The binder covered a largely loop-built surface of the L-cysteine S-thiosulfotransferase subunit SoxA from Pseudomonadota, where two stretches of chain and their adjoining helices presented a mixture of charged and nonpolar side chains. The starting design was a 72-residue minibinder. All structures and effects on binding were computed, not measured.

Target sequence: MKKTVTAVALLCALSSTAIAPTFAADDDEAARLKAIEEYRKQIADGNPSDLLAMEGEELWRTPYGPKNQSLEQCDLGLGPGVVKGAAAKLPRYFPDTGKVEDLESRLMTCMERLQGVERQKVIDSPWRKGEKLRMDKIVAYIVTESNGEKIDVDMSHPKMKEMYELGKRMFFYRTGPFDFSCATCHGKDGQRIRLQELPNLTKHEGAAAGWGSWPAYRVSNSQFWTMQMRLNDCFRQQRTAEPIYGSDATIALSVYMAANGNGGVMLTPGIKR

Starting binder sequence: MTAEEHLKWIKRQFKKAVKKNSLSGMLHSFEDLLFLYAAQFYAKKPVKLIKKYEKKMRKVFKKKGYDVDDYV

A model of the two together, with the target as the first chain:
Amino acid sequence: MKKTVTAVALLCALSSTAIAPTFAADDDEAARLKAIEEYRKQIADGNPSDLLAMEGEELWRTPYGPKNQSLEQCDLGLGPGVVKGAAAKLPRYFPDTGKVEDLESRLMTCMERLQGVERQKVIDSPWRKGEKLRMDKIVAYIVTESNGEKIDVDMSHPKMKEMYELGKRMFFYRTGPFDFSCATCHGKDGQRIRLQELPNLTKHEGAAAGWGSWPAYRVSNSQFWTMQMRLNDCFRQQRTAEPIYGSDATIALSVYMAANGNGGVMLTPGIKR
Amino acid sequence: MTAEEHLKWIKRQFKKAVKKNSLSGMLHSFEDLLFLYAAQFYAKKPVKLIKKYEKKMRKVFKKKGYDVDDYV
């Protein structure tokens, strides 16, 4: 009897060794491969944002503004001029500014420093016009160069943790005349609007799918939208004031969503209704 | 709504909460104000209004035996 119990305990111990704990990232790998396959089907006839991304690459390499510099010395977080994979690691803390910056905020920093384009001029741009439109083309280029990359936002810095907690608080905070929060639409599995299932951005799978698919081409209006533009539309739908581009609110919400999606895949530019 | 319209709405909610002696209403409206300024940070900040509402709220909480810092 005692020997039989010992044999069962040994079999349980052997079946629970080393394999499961060391491969938590492998669970995300299968999900990433499946999502990549679905994306390839969506773009089988071409990605609608491809021409915009080609224009964006040209703009990245073309001297512009009062300083007459290209953006090829812009550091998106992987070193000057490194574009490939950079969007998958944003938002992040940048020591040179002492700030947490998402892709669009960092581009505004680079455009100001290298090209002399005033940040306020981008912020004051009319919808889909002016300096903001020029920047959006560059965004399309940069996120194309992170397509298929793992979402990998570095949460180790204290300022990233602070922005995550602010973003979380803002995500669940009900406000405005409708008493809505982001969580009203994005805090539950299976929530639907107009036959579209909304991602639950509070959970890993939903955040990976949601964050990893923006910036995106909107089929319903034939427009390329950045994440900050998408967030502004959500604030409009809540009947609250739209954030200023690069505001703390925008960046904090982006950190919350991106970090929740860590281990997912960037499938950008996305395609949305 | 515009940022100005949103601010006016927040002011109305805060005034209602003060009139009703609603501590939770004052906290909510004050947080609305902070979040509006987090969204509008690159505009000029009307720090006077934030300080005014914090001071008013702190006074009402203290009268009731509470420290507003325990709730923010």
């Amino acid at each position: 009897m005692k020997k039989t119990v010992t044999a069962v305990a040994l079999l349980c111990a052997l079946s629970s060794t080393a394999i499961a704990p060391t491969f938590a990232a492998d669970d995300d790998e299968a999900a990433r491969l499946k999502a990549i396959e679905e994306y390839r089907k969506q773009i089988a006839d071409g990605n609608p944002s491809d021409l915009l991304a080609m224009e964006g690459e040209e703009l990245w390499r073309t001297p512009y503004g009062p300083k007459n510099q290209s953006l090829e010395q812009c550091d998106l977080g992987l070193g000057p001029g490194v574009v490939k994979g950079a969007a998958a690691k944003l938002p992040r803390y940048f020591p040179d500014t002492g700030k947490v910056e998402d892709l669009e905020s960092r581009l505004m920093t680079c455009m100001e420093r290298l090209q002399g384009v005033e940040r306020q001029k981008v912020i004051d741009s009319p919808w889909r016009k002016g300096e903001k439109l020029r920047m959006d083309k560059i965004v399309a280029y940069i996120v194309t160069e992170s397509n298929g990359e793992k979402i990998d936002v570095d949460m180790s810095h204290p300022k990233m943790k602070e922005m995550y907690e602010l973003g979380k608080r803002m995500f669940f905070y009900r406000t405005g005349p409708f008493d809505f929060s982001c969580a009203t639409c994005h805090g539950k599995d299976g929530q639907r609007i107009r036959l579209q299932e909304l991602p639950n951005l509070t959970k890993h799978e939903g955040a990976a799918a949601g964050w990893g698919s923006w910036p995106a081409y909107r089929v319903s209006n034939s427009q390329f939208w950045t994440m900050q533009m998408r967030l502004n539309d959500c604030f409009r739908q809540q009947r609250t004031a739209e954030p200023i581009y690069g505001s703390d609110a925008t960046i904090a919400l982006s950190v919350y969503m991106a970090a929740n999606g860590n281990g997912g895949v960037m499938l950008t530019p996305g395609i949305k209704r | 709504m515009t940022a100005e319209e949103h601010l006016k709405w927040i002011k109305r909610q805060f005034k209602k909460a003060v009139k009703k002696n609603s501590l939770s209403g004052m906290l909510h409206s004050f947080e609305d104000l902070l979040f509006l300024y987090a969204a509008q940070f690159y505009a000029k900040k009307p720090v006077k209004l934030i300080k005014k509402y914090e001071k008013k709220m702190r006074k009402v909480f203290k009268k009731k035996g509470y420290d507003v810092d325990d709730y923010v």

The binder's N-terminus and first helix lay against target Gly176, Pro177 and Arg239 to Ala241, while its second helix and the following loop ran from target Arg169 and Tyr173 to Asp248. Below, residues numbered above 100 belong to the target and all others to the binder. Each candidate was compared with the parent, the best design up to that point.

## Candidate 1

His28Asn/Glu31Arg, in the second helix, ranked far higher than the starting design. His28 had hydrogen-bonded to Tyr173 and the Arg174 backbone, whereas Asn28 only grazed Arg174. Arg31 kept the packing on Tyr173 but gave up the salt bridge from Glu31 to Arg169. Nearby, Asp32 left Tyr173 to pack on Thr175 and hydrogen-bond to the Gly176 backbone. The helix may have settled better against this loop, although neither substitution was tested alone. This candidate became the parent.

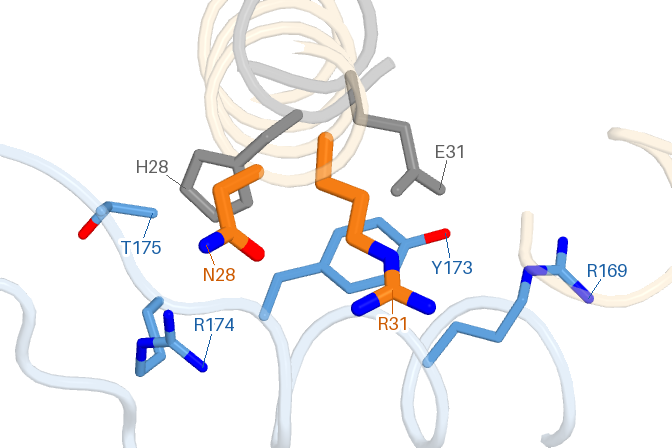
His28Asn/Glu31Arg near target Arg169, Tyr173, Arg174 and Thr175, with old side chains in gray, new ones in orange and target residues in blue. Throughout, dashed lines are the polar contacts of just the one model drawn; the text counts only contacts that most of the models share.

## Candidate 2

Met1Phe/Ala39Ser was predicted to be neutral. At the N-terminus, Phe1 covered Pro177, Arg239 and Thr240 as methionine had. In the second helix, Ser39 preserved the packing on Pro243 and the backbone hydrogen bond to Ile244. With the contacts unchanged and no gain, the parent was retained.

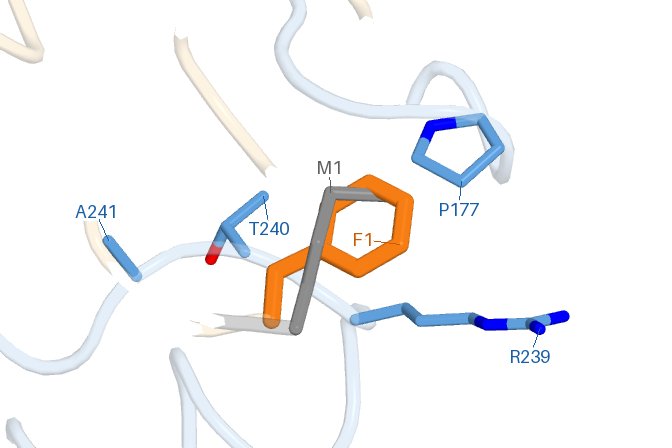
Met1Phe beside target Pro177, Arg239, Thr240 and Ala241.

## Candidate 3

Phe35Met/Ala38Tyr, in the second helix, ranked better. Met35 kept the contacts of phenylalanine with Met170, Thr175 and Phe235, though not with Ala249. Tyr38 retained the packing and backbone hydrogen bonds of alanine and also reached Leu166 and the side of Asp248. Leu34 gained packing on Tyr173, and Phe41 on Asp248. Fuller coverage of this mostly nonpolar patch was a plausible cause, and both substitutions were carried forward.

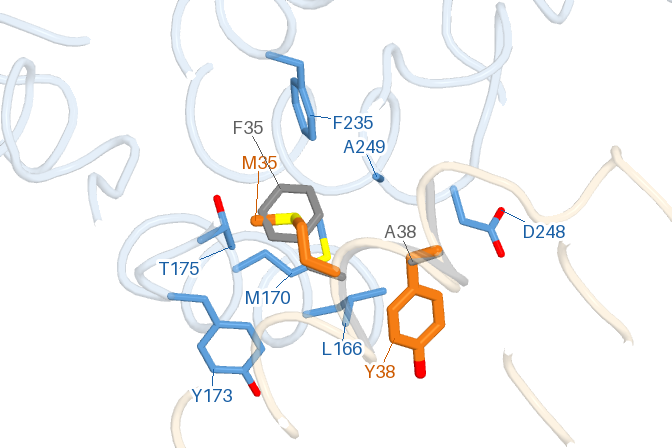
Phe35Met/Ala38Tyr among target Leu166, Met170, Phe235, Asp248 and Ala249.

## Candidate 4

Arg31Lys/Met35Glu was predicted to be strongly deleterious and was discarded. The complex could not be modelled reliably, so no new contacts could be assigned. A carboxylate would probably be poorly accommodated where Met35 had lain against Met170 and Phe235, but replacing the arginine on Tyr173 may also have contributed.

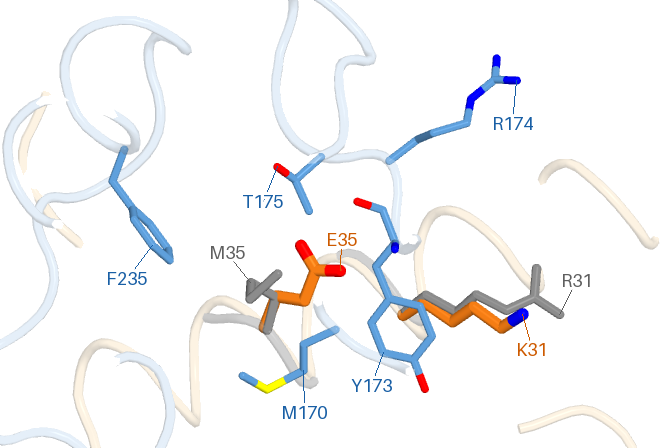
Arg31Lys/Met35Glu laid onto the parent's pose, near target Met170, Tyr173, Thr175 and Phe235.

## Candidate 5

Leu34Glu/Phe41Met ranked level with the parent, which stayed in place. Glu34 packed on Tyr173 like leucine, adding a hydrogen bond to it and a salt bridge to Arg169. Met41, in the loop after the second helix, still packed on Asp248, but Tyr38 no longer did. The new polar bonds brought no net benefit, perhaps because they competed with solvation.

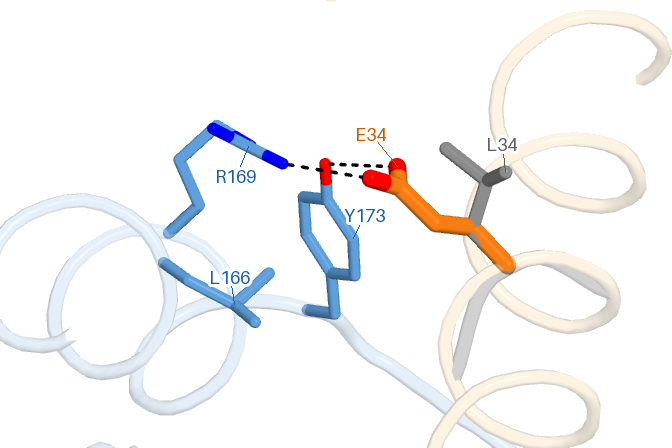
Leu34Glu near target Leu166, Arg169 and Tyr173.

## Candidate 6

Arg31Asn/Phe41Leu ranked much lower and was dropped. Leu41 maintained the packing on Asp248. The short Asn31 hydrogen-bonded to Arg169 instead of lying on Tyr173, while Leu34 also lost Tyr173 and Asp32 lost its bond to Gly176. These changes suggested that arginine helped seat the helix, without isolating its effect.

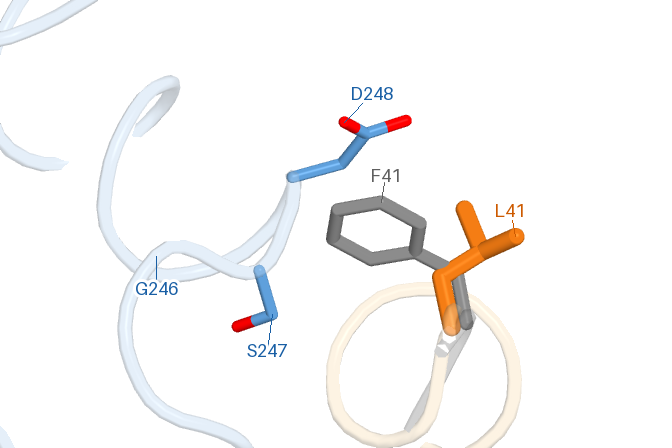
Phe41Leu beside target Gly246, Ser247 and Asp248.

## Candidate 7

Tyr38Ile/Ala43Lys ranked worse, leaving the parent unchanged. Ile38 touched Asp248 and Ala249 but lacked tyrosine's reach to Leu166 and Met170, and the backbone hydrogen bonds disappeared. The shorter, β-branched side chain probably fitted this site less well. In the loop, Ala43 had only brushed Ile244, and Lys43 found no stable partner.

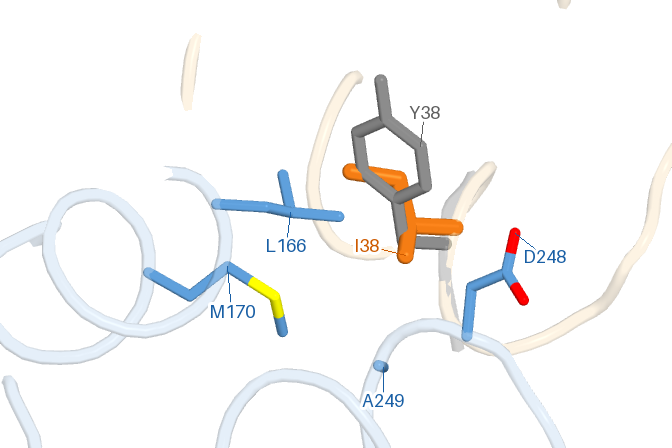
Tyr38Ile against target Leu166, Met170, Asp248 and Ala249.

## Candidate 8

Trp9Tyr/Asp32Tyr was predicted to be deleterious and was not kept. In the first helix, Trp9 had covered Gly176 and Pro177, whereas the smaller Tyr9 scarcely met Pro177. Tyr32 extended to Thr240 and exchanged the hydrogen bond to Gly176 for one to the Arg239 backbone. Met1 lost Pro177 and Arg239, and His6 lost its bond to Ala241, so the added contacts may have come at the expense of the binder's N-terminal region.

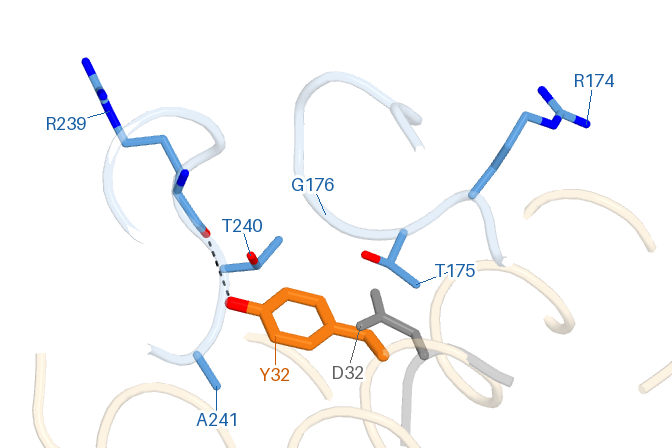
Asp32Tyr between target Thr175, Gly176, Arg239 and Thr240.

## Candidate 9

Asn28Leu/Gln40Ser ranked lower and was set aside. Leu28 packed more fully on Arg174 than asparagine had. At the end of the second helix, however, Gln40 had hydrogen-bonded to the Glu242 backbone and packed on Ile244, and Ser40 kept only a faint contact with Ile244. Serine was probably too short to serve here, and Leu34 also lost Tyr173.

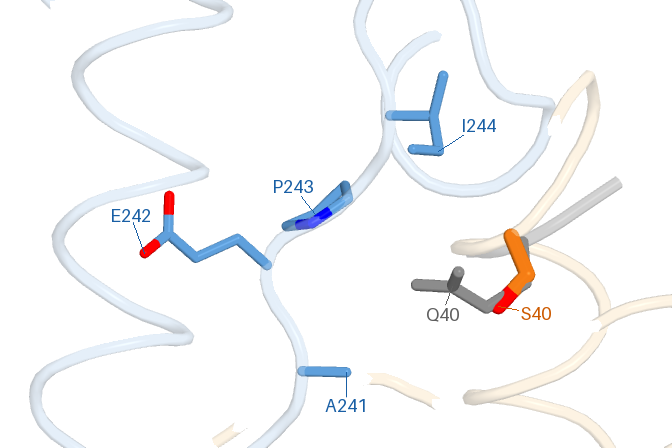
Gln40Ser near target Glu242, Pro243 and Ile244.

## Candidate 10

Ala39Ser/Phe41Gln was predicted to be beneficial. Ser39 again reproduced the contacts of alanine. Gln41 packed on Asp248 as phenylalanine had, and its amide added hydrogen bonds to both the side chain and backbone of that residue. Because Ala39Ser had been part of a neutral pair, a polar partner for Asp248 was the likelier source of the gain. Both substitutions entered the parent.

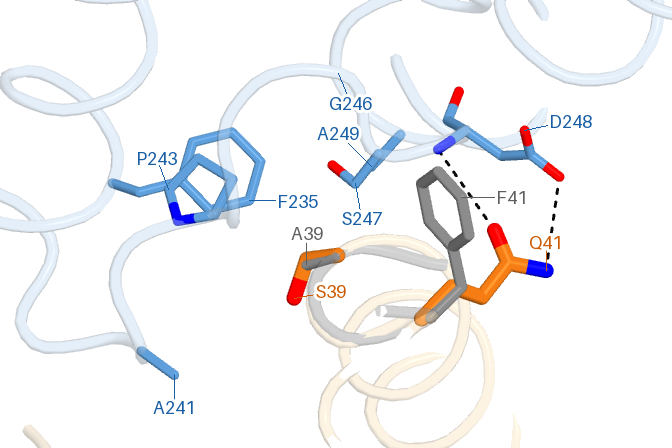
Ala39Ser/Phe41Gln near target Pro243, Ser247, Asp248 and Ala249.

## Candidate 11

His6Phe/Ser24Asp ranked worse than the new parent and was rejected. In the first helix, Phe6 still packed on Thr240 and Ala241 and also touched Gly176, but its ring could not replace the hydrogen bond from histidine to the Ala241 backbone. That loss, with Met1 leaving Pro177, may explain the result. Position 24 made no lasting contact with either side chain.

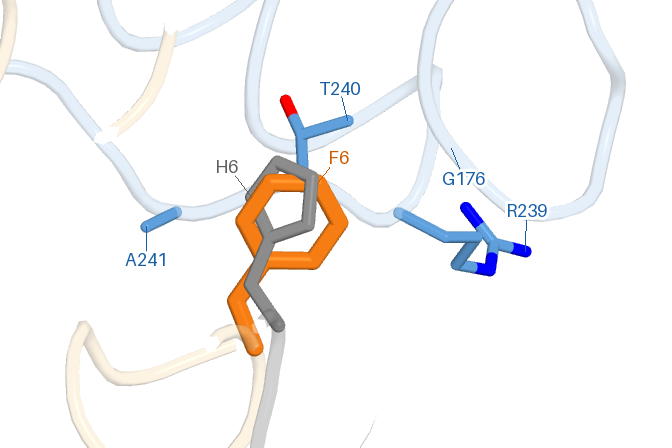
His6Phe against target Gly176, Thr240 and Ala241.

## Candidate 12

Asp32Lys/Val72Phe was predicted to be deleterious, and the parent stood. Lys32 stayed on Thr175 but engaged Arg174 in place of Gly176, bringing a positive charge beside that arginine, which may have been unfavorable. Met1 lost Pro177 and Leu34 lost Tyr173. The C-terminal residue remained marginal to the interface as either valine or phenylalanine.

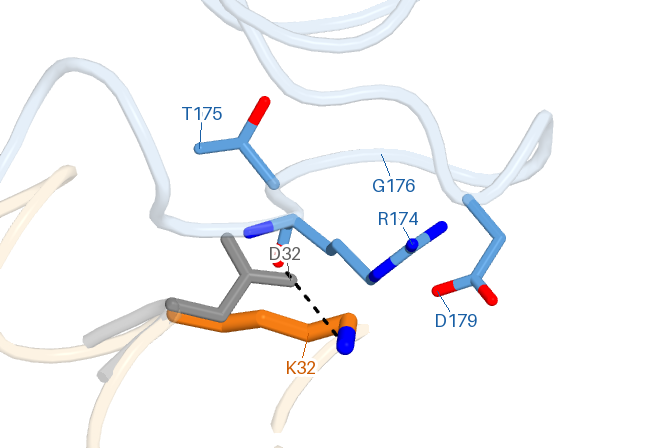
Asp32Lys beside target Arg174, Thr175, Gly176 and Asp179.

## Candidate 13

Ala3Glu/Gln40Lys ranked lower and was not adopted. Lys40 preserved the hydrogen bond to the Glu242 backbone, while Glu3 lost the slight contact of alanine with Ala241. Asn28 gained bonds to Gly176 and Asp179, but Met1 left Pro177 and Arg239, and His6 lost its bond to Ala241. A loosened first helix may thus have mattered more than the local changes.

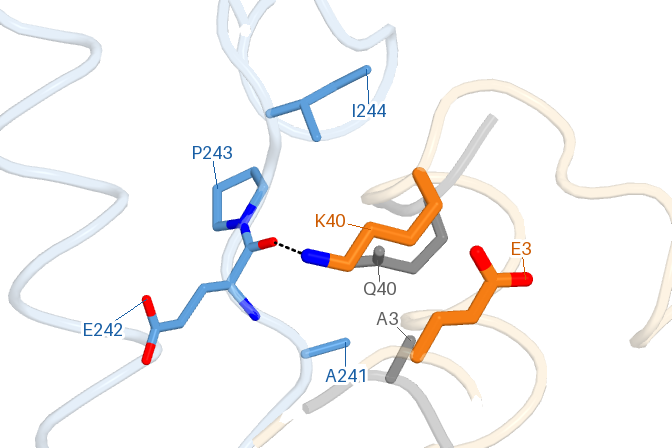
Ala3Glu/Gln40Lys near target Ala241, Glu242, Pro243 and Ile244.

## Candidate 14

Thr2Met/Asp32Tyr also ranked below the parent and was discarded. Met2 lost the light touch of threonine on Ala241. Tyr32 again reached Thr240, this time trading the Gly176 bond for one to the Ala241 backbone. Met1 and His6 suffered the same losses as in candidate 8, now with Trp9 intact, consistent with a bulky residue at position 32 displacing the first helix.

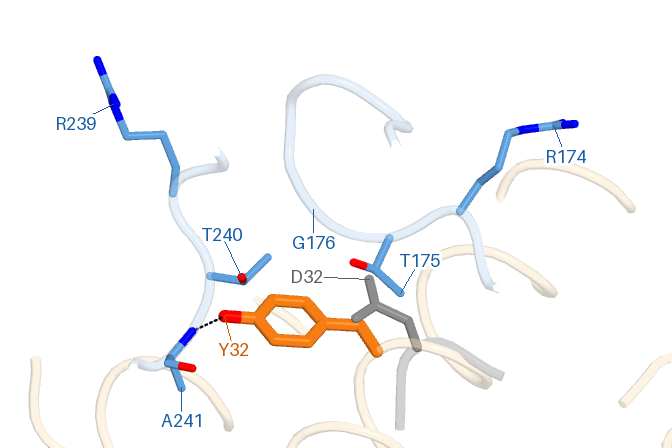
Asp32Tyr among target Thr175, Gly176, Thr240 and Ala241.

## Candidate 15

Ala3Ser/Gln40Arg was predicted to be deleterious and was not retained. Ser3, like alanine, only skimmed Ala241. Arg40 kept the bond to the Glu242 backbone and added packing on Ile244, but neighboring Gln41 lost its packing on Asp248 and its bond to that side chain. The larger residue may have disturbed the adjoining loop.

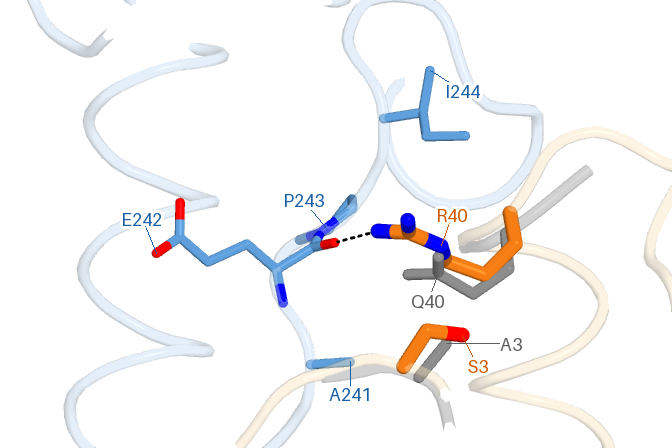
Ala3Ser/Gln40Arg near target Ala241, Glu242 and Ile244.

## Final design and target preferences

The best design was candidate 10, carrying His28Asn/Glu31Arg/Phe35Met/Ala38Tyr/Ala39Ser/Phe41Gln. It ranked far higher than the starting design, and its interface was predicted with confidence.

Final binder sequence: MTAEEHLKWIKRQFKKAVKKNSLSGMLNSFRDLLMLYYSQQYAKKPVKLIKKYEKKMRKVFKKKGYDVDDYV

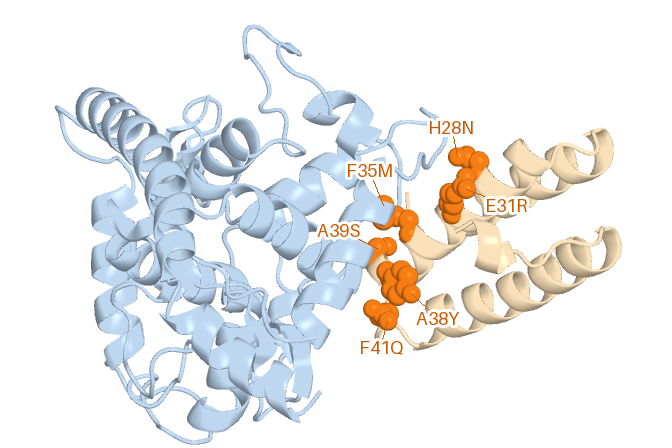
The whole final complex, with the target in pale blue, the binder in pale orange and side chains that differ from the start as orange spheres.

Because substitutions came in pairs, preferences at single positions remained inferences. Along the second helix, the predictions favored arginine at 31 against target Tyr173, a compact aspartate at 32 beside Thr175 and Gly176, methionine at 35 against Met170 and Phe235, and a large aromatic at 38 reaching Leu166. Alanine or serine suited position 39, and glutamines at 40 and 41 supplied hydrogen bonds to the Glu242 backbone and Asp248. The best design also kept His6 bonded to Ala241, and Met1 and Trp9 on Pro177.

The predictions disfavored designs with lysine or asparagine at 31, tyrosine or lysine at 32, glutamate at 35, isoleucine at 38, or serine or a basic residue at 40. Pairing an acid with target Arg169 showed no net advantage, and new contacts generally did not pay when the binder's N-terminal region lost its hold.